# Tuning an antibody against nucleoid-associated protein GX138_07525

The target was the bacterial nucleoid-associated protein GX138_07525.

Target sequence: MRGGRNKGFPRSGGNNMQQLLKQAQKMQEQMQTDMVRLEEEMKVKTVEASVGGGAVTVVFNGQRELVDLQIQPEVIDPEDTEMLQDLLTAAINEGLRQAKEMYDQEMEKVSGSLKMPGGIF

Starting antibody Fv, with heavy (HC) and light (LC) chains each numbered sequentially: VH: EVQLQQPGPVLVKPGASVRMSCKASGYTFKKYAINWVKQSHGKSLEWIGIIFPLEGNKKYNQKFKGKATLTVDTSSSTAYMELNSLTSEDSAVYYCTRNEKEKSLFRFMHYWGQGTSVTVSS VL: DVVLTQTPLSLPVNIGDQASISCKSTKSLLFINGKSSLDWYLQKPGQSPQLLIYLGSNRESGVPDRFSGSGSGTDFTLKISRVEAEDLGVYYCFQSFFSPTFGSGTKLEIK

Structure prediction before any mutation:
């Protein structure tokens, strides 16, 4: 028969570990709820980009969907399609950049509110 | 030859309004946008806004919303800018300009009027 | 709003000198595939501004080849290889990729 002696059983930590696990679970549930709300908000929040002083204007939502497109007739010339293509490309890319920026800023609010318990072991 | 004709200097009193013209010639007026630009005494230029003559759509620099009103009269090939509630800070030279779209390039303000000097004095 | 900062504000030169003017933007002006939406204007004494350079480096028709534009994104340079008397005046950079704005201006003048 071997009687082993193990030192260092931290018996006072049991209640702290269970509370830390509950807190982590609540934080995960809150993050999931916030993510659902974020995605729904991004469907309706919009950004607007214009190039050429308003020659082309685009509106994107936070899901990077094009919601509106306005082209001033003065830039529509069948004999010069390259100018219209350049204006459209520039406006769309800037609109997408702004939509991504808006989404990232709102995502930072969700991820930045997450607390990580320091004693989860 | 593309020309943008603007009136000569005007003197106006504080609190009044002024409307200045920009008569275009040498091109199809409805096909090109007109910008307006402010230049205060040796200071940098400020873009006021743009008007698209075919439908009358316009965009303003946020600083000039409520100060400037852009209109066109396509039958006379003339663009107008009205400034309201004039103060000494509105004393400047005001240019009308036309964009260029020849050669498929994103060029702003290729053609310039000679400018209208507005002096607001009490 | 996009701010365009020009340096120097005053550039005294002798005729025949090389001149270099800087324009820095608070946002990237990269318009499309290697094109930056930055223009250069010259305003000679008593005249309206005139377009010199568009899209960073393209000379407008009738502009002498001693004028060259370079740079991309946020940093742009206008160079005059040999200054002539007709080149004197105020140089402005300008962008229209965002809400249009002008640079602070650089006065090219005789030393």
């Amino acid at each position: 028969m071997r009687g082993g002696r193990n030192k260092g059983f931290p018996r006072s930590g049991g209640n702290n570990m269970q509370q830390l696990l509950k807190q982590a679970q609540k934080m995960q549930e809150q993050m999931q709820t916030d993510m659902v709300r974020l995605e729904e908000e991004m469907k309706v929040k919009t950004v607007e980009a214009s190039v050429g002083g308003g020659a082309v204007t685009v509106v994107f939502n936070g899901q990077r969907e094009l919601v509106d497109l306005q082209i001033q007739p003065e830039v529509i010339d069948p004999e010069d399609t390259e100018m219209l293509q350049d204006l459209l490309t520039a406006a769309i890319n800037e609109g997408l950049r702004q939509a991504k920026e808006m989404y990232d800023q709102e995502m930072e609010k969700v991820s930045g509110s997450l607390k990580m318990p320091g004693g989860i072991f | 030859e593309v020309q943008l004709q603007q009136p000569g200097p005007v003197l106006v009193k504080p609190g009044a309004s002024v409307r200045m013209s920009c008569k275009a010639s040498g091109y199809t007026f409805k096909k090109y946008a007109i910008n307006w630009v402010k230049q205060s005494h040796g200071k940098s230029l400020e873009w006021i806004g743009i008007i698209f003559p075919l439908e009358g759509n316009k965009k303003y620099n946020q600083k000039f919303k409520g100060k400037a009103t852009l209109t066109v009269d396509t039958s006379s090939s003339t663009a107008y800018m009205e400034l309201n509630s004039l103060t000494s800070e509105d004393s400047a030279v005001y240019y009308c300009t036309r964009n260029e779209k020849e050669k498929s390039l994103f060029r702003f303000m290729h053609y310039w009027g000679q400018g209208t000097s507005v002096t607001v004095s009490s | 709003d996009v701010v365009l900062t020009q340096t120097p504000l005053s550039l005294p030169v002798n005729i025949g000198d090389q001149a270099s003017i800087s324009c820095k933007s608070t946002k990237s002006l990269l318009f499309i595939n290697g094109k930056s939406s930055l223009d250069w204007y010259l305003q000679k004494p008593g005249q309206s501004p005139q377009l010199l350079i568009y899209l960073g480096s393209n000379r407008e028709s009738g502009v002498p080849d001693r004028f060259s534009g370079s740079g991309s994104g946020t940093d742009f340079t206008l160079k005059i290889s040999r200054v002539e008397a007709e080149d004197l005046g105020v140089y402005y950079c300008f962008q229209s990729f965002f809400s249009p704005t002008f640079g602070s201006g650089t006065k090219l003048e005789i030393k």

Every structure and binding effect described here was computed, not measured.

## Trial 1

Against the starting design, LC F31W + LC F97D was predicted to leave a poorer binder. In CDR-L1, LC Trp31 kept the phenylalanine's contact with target Ala90 and added Asp86, though neighbouring LC Ile32 lost target Thr89. In CDR-L3, LC Phe97 had rested on target Val51, Ala90 and Glu94, whereas aspartate only grazed Ser50 and Val51. A short, charged side chain probably suited that partly hydrophobic patch poorly, but either change could have contributed.

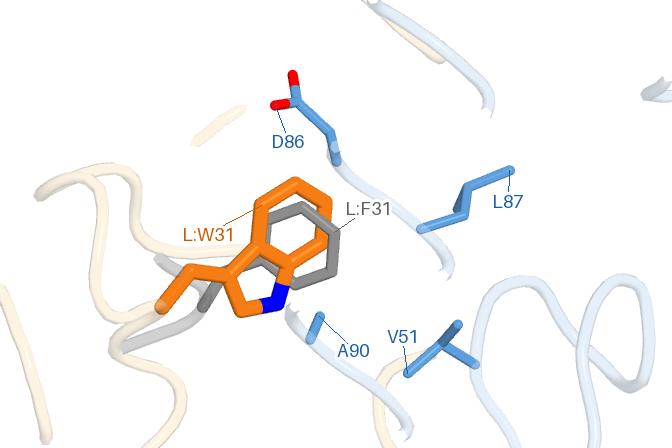
LC F31W near target Val51, Asp86, Leu87 and Ala90, with the old side chain gray, the new one orange and target residues blue. Dashes in these pictures mark polar contacts in a single prediction; the text follows the consensus of the predictions, so the two can differ.

## Trial 2

With HC F52L + HC F108S, predicted binding went down sharply. HC Phe52, in CDR-H2, had lain against target Gly54, Ala55, Gln72 and Glu74, while HC Phe108, in CDR-H3, covered target Gly52 and Gly53. Glycines leave backbone exposed for a flat ring to lie on. With both rings gone, the variant could not be placed reliably on the target.

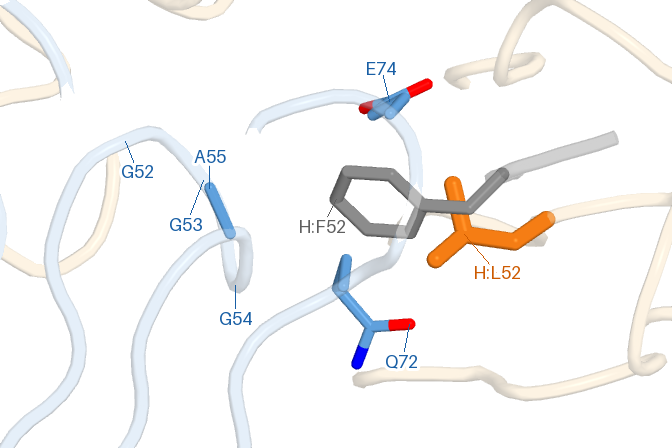
HC F52L beside target Gly52 to Ala55, Gln72 and Glu74.

## Trial 3

For LC F97G, the computation gave weaker binding. Glycine gave up the ring's packing on target Val51, Ala90 and Glu94 and merely brushed Ser50 and Val51. HC Pro53 also lost target Glu74. With no charge introduced this time, the missing hydrophobic bulk looked like a sufficient explanation, one that also fit the earlier aspartate.

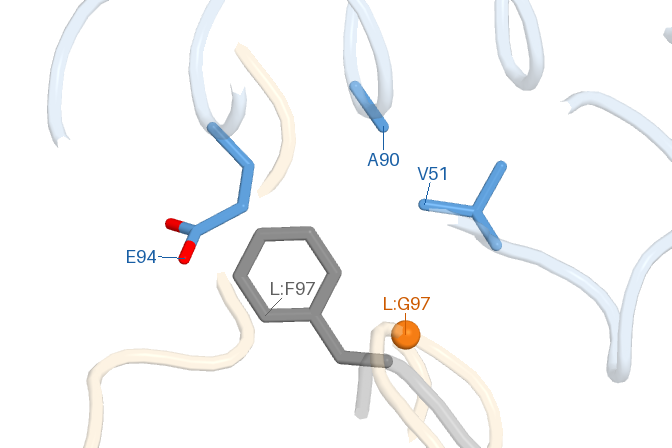
LC F97G with target Val51, Ala90 and Glu94.

## Trial 4

The HC L54S variant was predicted to perform better than the incumbent, and took its place. Leucine and serine at this CDR-H2 position both touched target Pro73 and made a backbone hydrogen bond to Glu74, so the contacts did not explain the gain. A small polar residue may simply have been more comfortable beside this acidic loop.

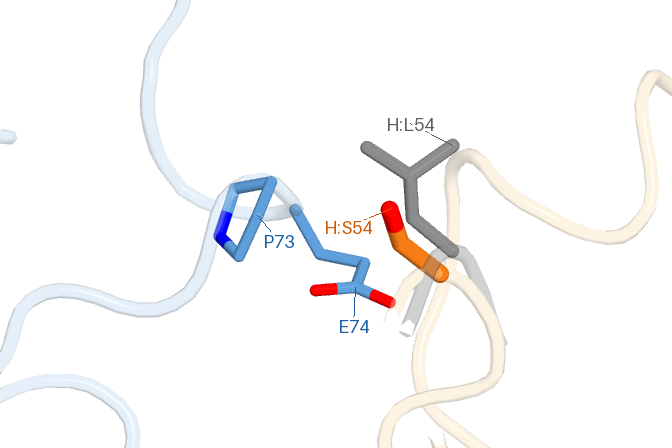
HC L54S next to target Pro73 and Glu74.

## Trial 5

Against the new incumbent, LC I32T was predicted to leave an essentially unchanged binder, and was not kept. LC Ile32 had packed against Asp86 and Thr89 on the target's helix, while the smaller, more polar threonine only skimmed Thr89 and Asn93. The isoleucine's packing apparently contributed little.

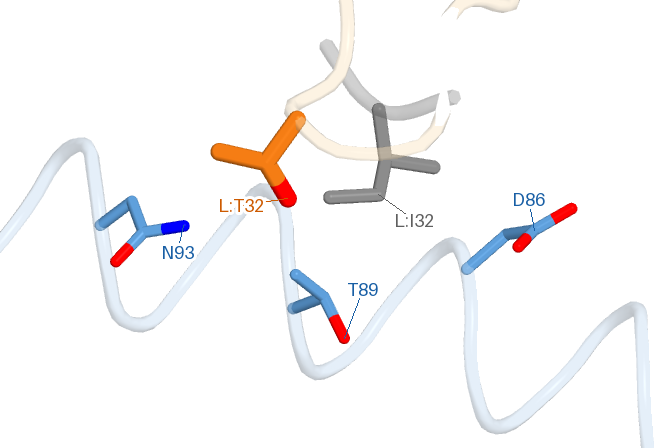
LC I32T alongside target Asp86, Thr89 and Asn93.

## Trial 6

Making HC F52Y + HC F106P sent predicted binding steeply down, with no trustworthy bound structure. Tyrosine kept the ring at HC position 52 but added a hydroxyl, which needs room and a polar partner. HC Phe106 only lightly touched target Gly52 and Leu87 in the incumbent, yet proline could have reshaped CDR-H3. Neither explanation could be singled out.

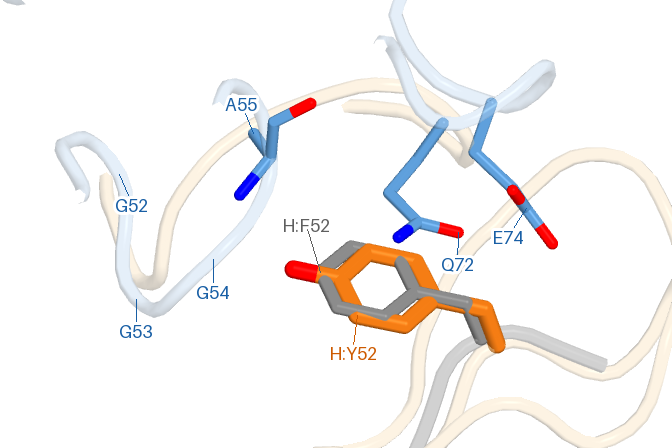
HC F52Y, laid onto the earlier design's pose, with target Gly52 to Ala55, Gln72 and Glu74.

## Trial 7

Computed binding for HC F52V was far weaker. This change alone was enough to leave the antibody without a convincing position on the target. Valine is hydrophobic but short and branched, and probably could not span the surface from target Gly54 and Ala55 to Gln72 and Glu74 as phenylalanine had.

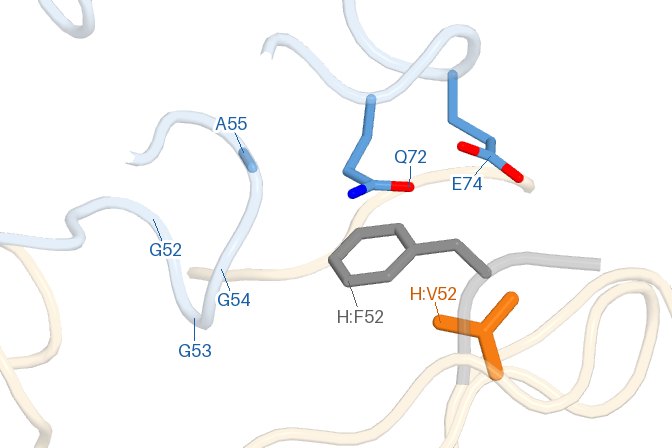
HC F52V facing target Gly52 to Ala55, Gln72 and Glu74.

## Trial 8

The HC K31A + HC I50G variant was predicted to perform far worse than the incumbent, and its binding mode was uncertain. HC Lys31, in CDR-H1, had only grazed target Glu74, and HC Ile50, in CDR-H2, had just reached target Gly52 and Gly53. Such faint contacts did not explain the drop. The pair may have removed useful positive charge or support for the antibody's own loops.

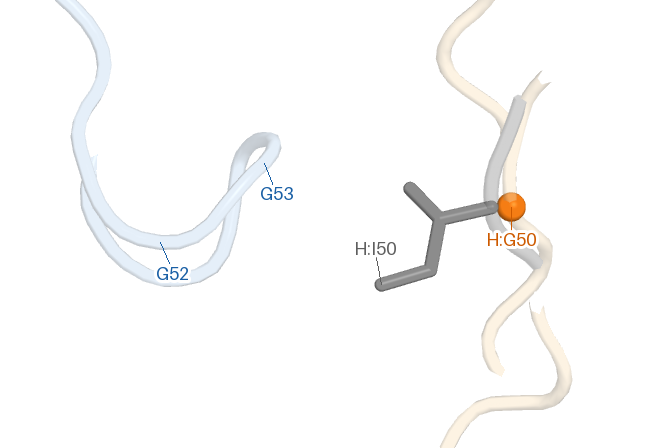
HC I50G, laid onto the earlier design's pose, near target Gly52 and Gly53.

## Trial 9

HC F52L + HC F106M was predicted to leave a much poorer binder, with no dependable placement. Both replacements were hydrophobic, but neither offered a flat aromatic face. HC Phe52 had been far more engaged with the target than HC Phe106, making its loss the likelier cause, although the pair did not isolate it.

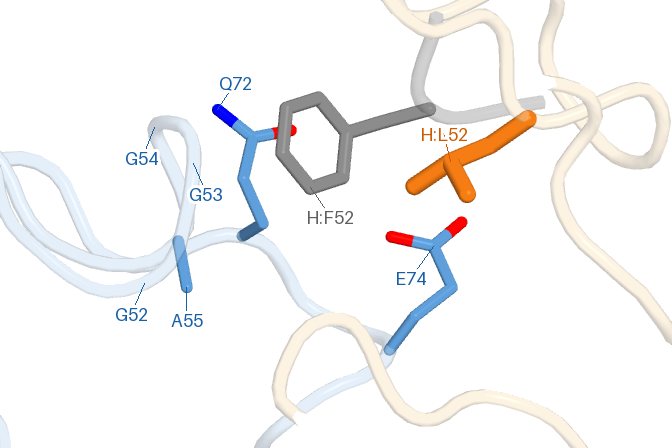
HC F52L against target Gly52 to Ala55, Gln72 and Glu74.

## Trial 10

With HC F52G + LC K35L, predicted binding fell a long way, and no clear complex emerged. Glycine removed the HC Phe52 side chain entirely. In CDR-L1, LC Lys35 had formed salt bridges with Glu82 and Asp86 on the target's helix, which leucine cannot do. Both losses were plausibly costly, in unknown proportions.

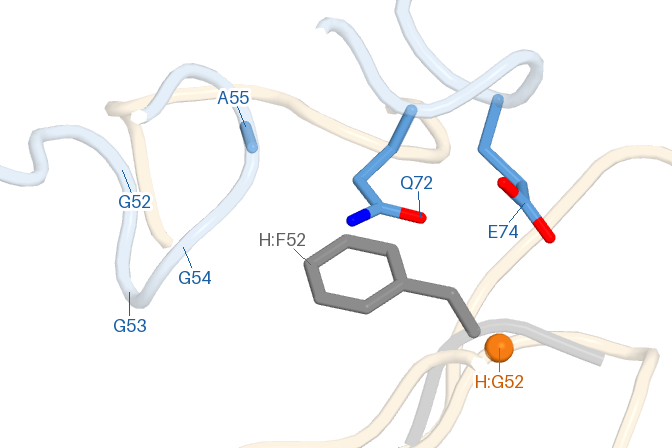
HC F52G, laid onto the earlier design's pose, with target Gly52 to Ala55, Gln72 and Glu74.

## Trial 11

The calculation for HC F52V + LC S96G gave much weaker binding and no reliable structure of the complex. LC Ser96, in CDR-L3, had made a backbone-to-backbone hydrogen bond with target Gly52, which glycine could in principle keep. Since HC F52V alone had already produced a large drop, this showed only that the glycine did not rescue it.

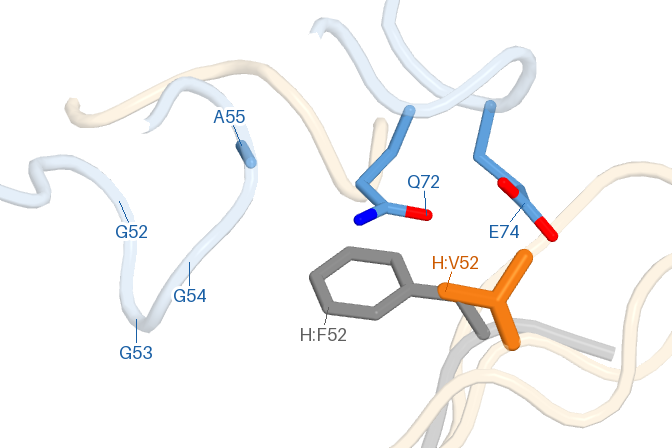
HC F52V, laid onto the earlier design's pose, beside target Gly52 to Ala55, Gln72 and Glu74.

## Trial 12

The HC A33R variant fell far short of the incumbent in predicted binding, and could not be positioned with confidence. HC Ala33, in CDR-H1, had been in faint contact with target Glu74. Arginine can pair with glutamate, but it needs much more space than alanine, and here it probably crowded the target's loops.

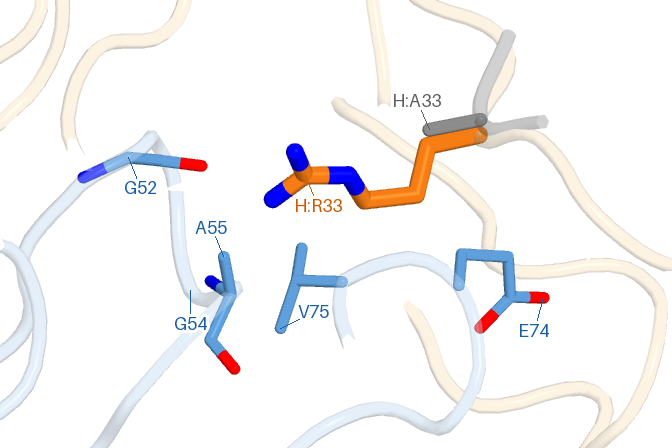
HC A33R, laid onto the earlier design's pose, among target Gly52, Gly54, Ala55, Glu74 and Val75.

## Trial 13

HC Y32R + LC N33E was predicted to leave the binder about as good as the incumbent, and was not adopted. HC Tyr32, in CDR-H1, had only brushed target Glu74, whereas arginine formed a salt bridge with Asp77. Neither asparagine nor glutamate at LC position 33, in CDR-L1, held a steady target contact. Meanwhile, HC Lys101 lost its hydrogen bond to the target's Glu74 backbone and LC Ile32 lost target Asp86, perhaps cancelling the new salt bridge.

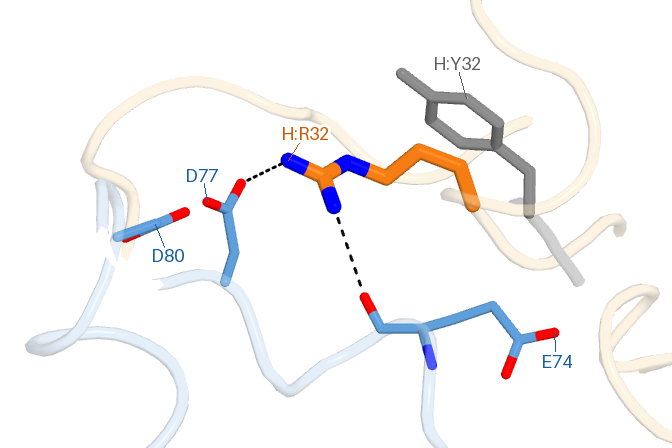
HC Y32R with target Glu74, Asp77 and Asp80.

## Trial 14

On making HC F52V + HC N57W, predicted binding dropped heavily, leaving no credible docked arrangement. HC Asn57, in CDR-H2, had packed against target Gln72 and hydrogen-bonded to it. Tryptophan supplied a large ring near the one removed but did not compensate for the valine. Its own effect remained unknown.

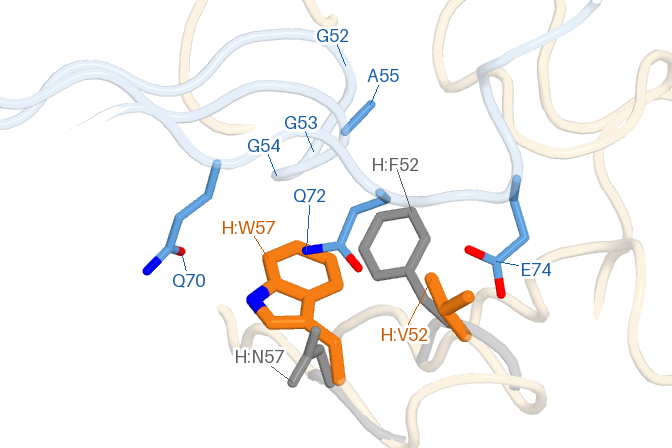
HC F52V + HC N57W, laid onto the earlier design's pose, with target Gly52 to Ala55, Gln70, Gln72 and Glu74.

## Trial 15

For HC K30R + HC A33R, computed binding was far weaker, again without a well-defined complex. Both original CDR-H1 residues had made only glancing contact with target Glu74. The lysine-to-arginine swap preserved the charge, and the suspected crowding from HC Arg33, already costly alone, could account for the result.

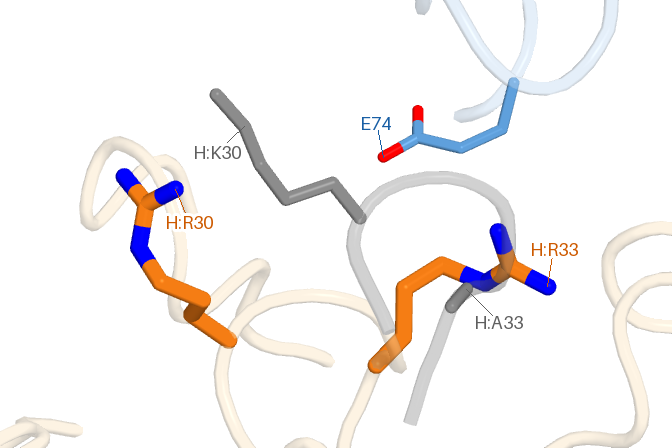
HC K30R + HC A33R near target Glu74.

## Trial 16

The HC S104G + LC N33S variant was predicted to outperform the incumbent, and replaced it. In CDR-H3, HC Ser104 had only skimmed target Asp80 and Met83, while glycine made a backbone hydrogen bond to Asp77. LC Asn33 had lacked a steady contact, but serine packed on target Glu82 and hydrogen-bonded to Asp86 through both backbone and side chain.

Elsewhere, HC Asn99 and HC Lys101 gained hydrogen bonds to the target backbone at Glu74 and Ile76, respectively, and LC Phe31 reached target Met83. HC Glu55 lost target Pro73, LC Ile32 lost target Asp86, and LC Phe97 lost target Val51. Glycine's flexibility and serine's compact hydroxyl may have let the loops settle more snugly, though neither change was tested alone.

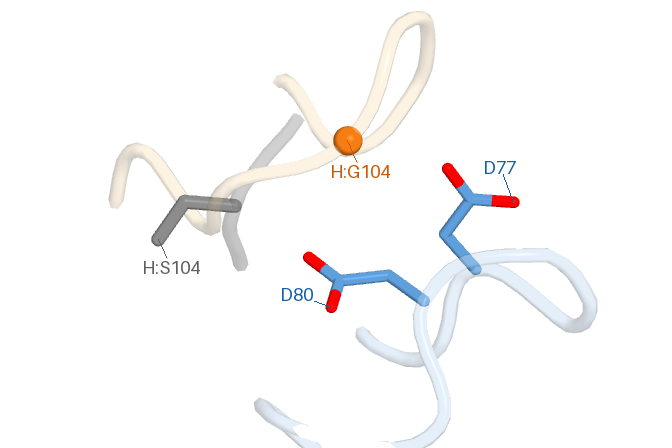
HC S104G with target Asp77 and Asp80, the old binder laid onto the new pose.

## The resulting design

The best design overall carried HC L54S + HC S104G + LC N33S. It was predicted to bind far better than the starting antibody, with a confidently modelled interface.

Final sequence: VH: EVQLQQPGPVLVKPGASVRMSCKASGYTFKKYAINWVKQSHGKSLEWIGIIFPSEGNKKYNQKFKGKATLTVDTSSSTAYMELNSLTSEDSAVYYCTRNEKEKGLFRFMHYWGQGTSVTVSS VL: DVVLTQTPLSLPVNIGDQASISCKSTKSLLFISGKSSLDWYLQKPGQSPQLLIYLGSNRESGVPDRFSGSGSGTDFTLKISRVEAEDLGVYYCFQSFFSPTFGSGTKLEIK

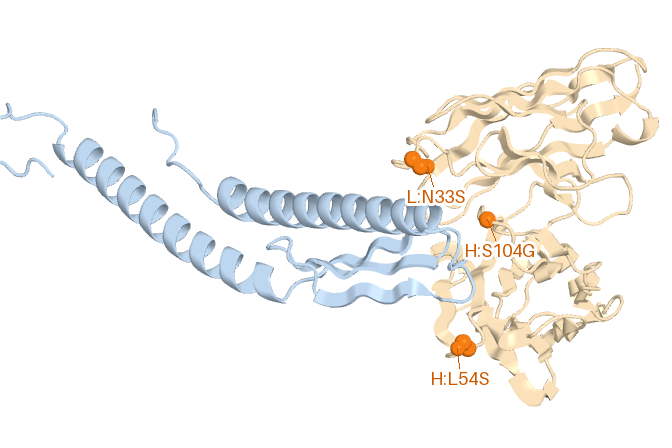
The whole final complex, with the target pale blue, the binder pale orange and side chains that differ from the start as orange spheres.

## What this target wants

The predictions favored aromatic rings on the target's glycine-rich loop and neighbouring helix. HC Phe52, against target Gly54, Gln72 and Glu74, had the strongest case: every variant replacing it fared far worse, though only valine was tested alone. LC Phe97, on target Ala90, also appeared to need its bulk. HC Phe108 over target Gly52 and Gly53, and LC Phe31 along the helix, completed this packing, although neither was tested in isolation.

Around the acidic stretches, the predictions favored small residues and hydrogen bonds: serine at HC position 54 by target Glu74, and, as a pair, HC Gly104 by target Asp77 and LC Ser33 by target Asp86. HC Asn99 and HC Lys101 held the target's loop backbone, while HC Lys59 and LC Lys35 paired with target Glu48 and Glu82, respectively. LC position 32 tolerated threonine.

The predictions argued against giving up the rings at HC position 52 and LC position 97, forcing arginine into HC position 33, or trimming HC Lys31 and HC Ile50 together. Adding positive charge near this acidic surface was no guarantee of tighter predicted binding.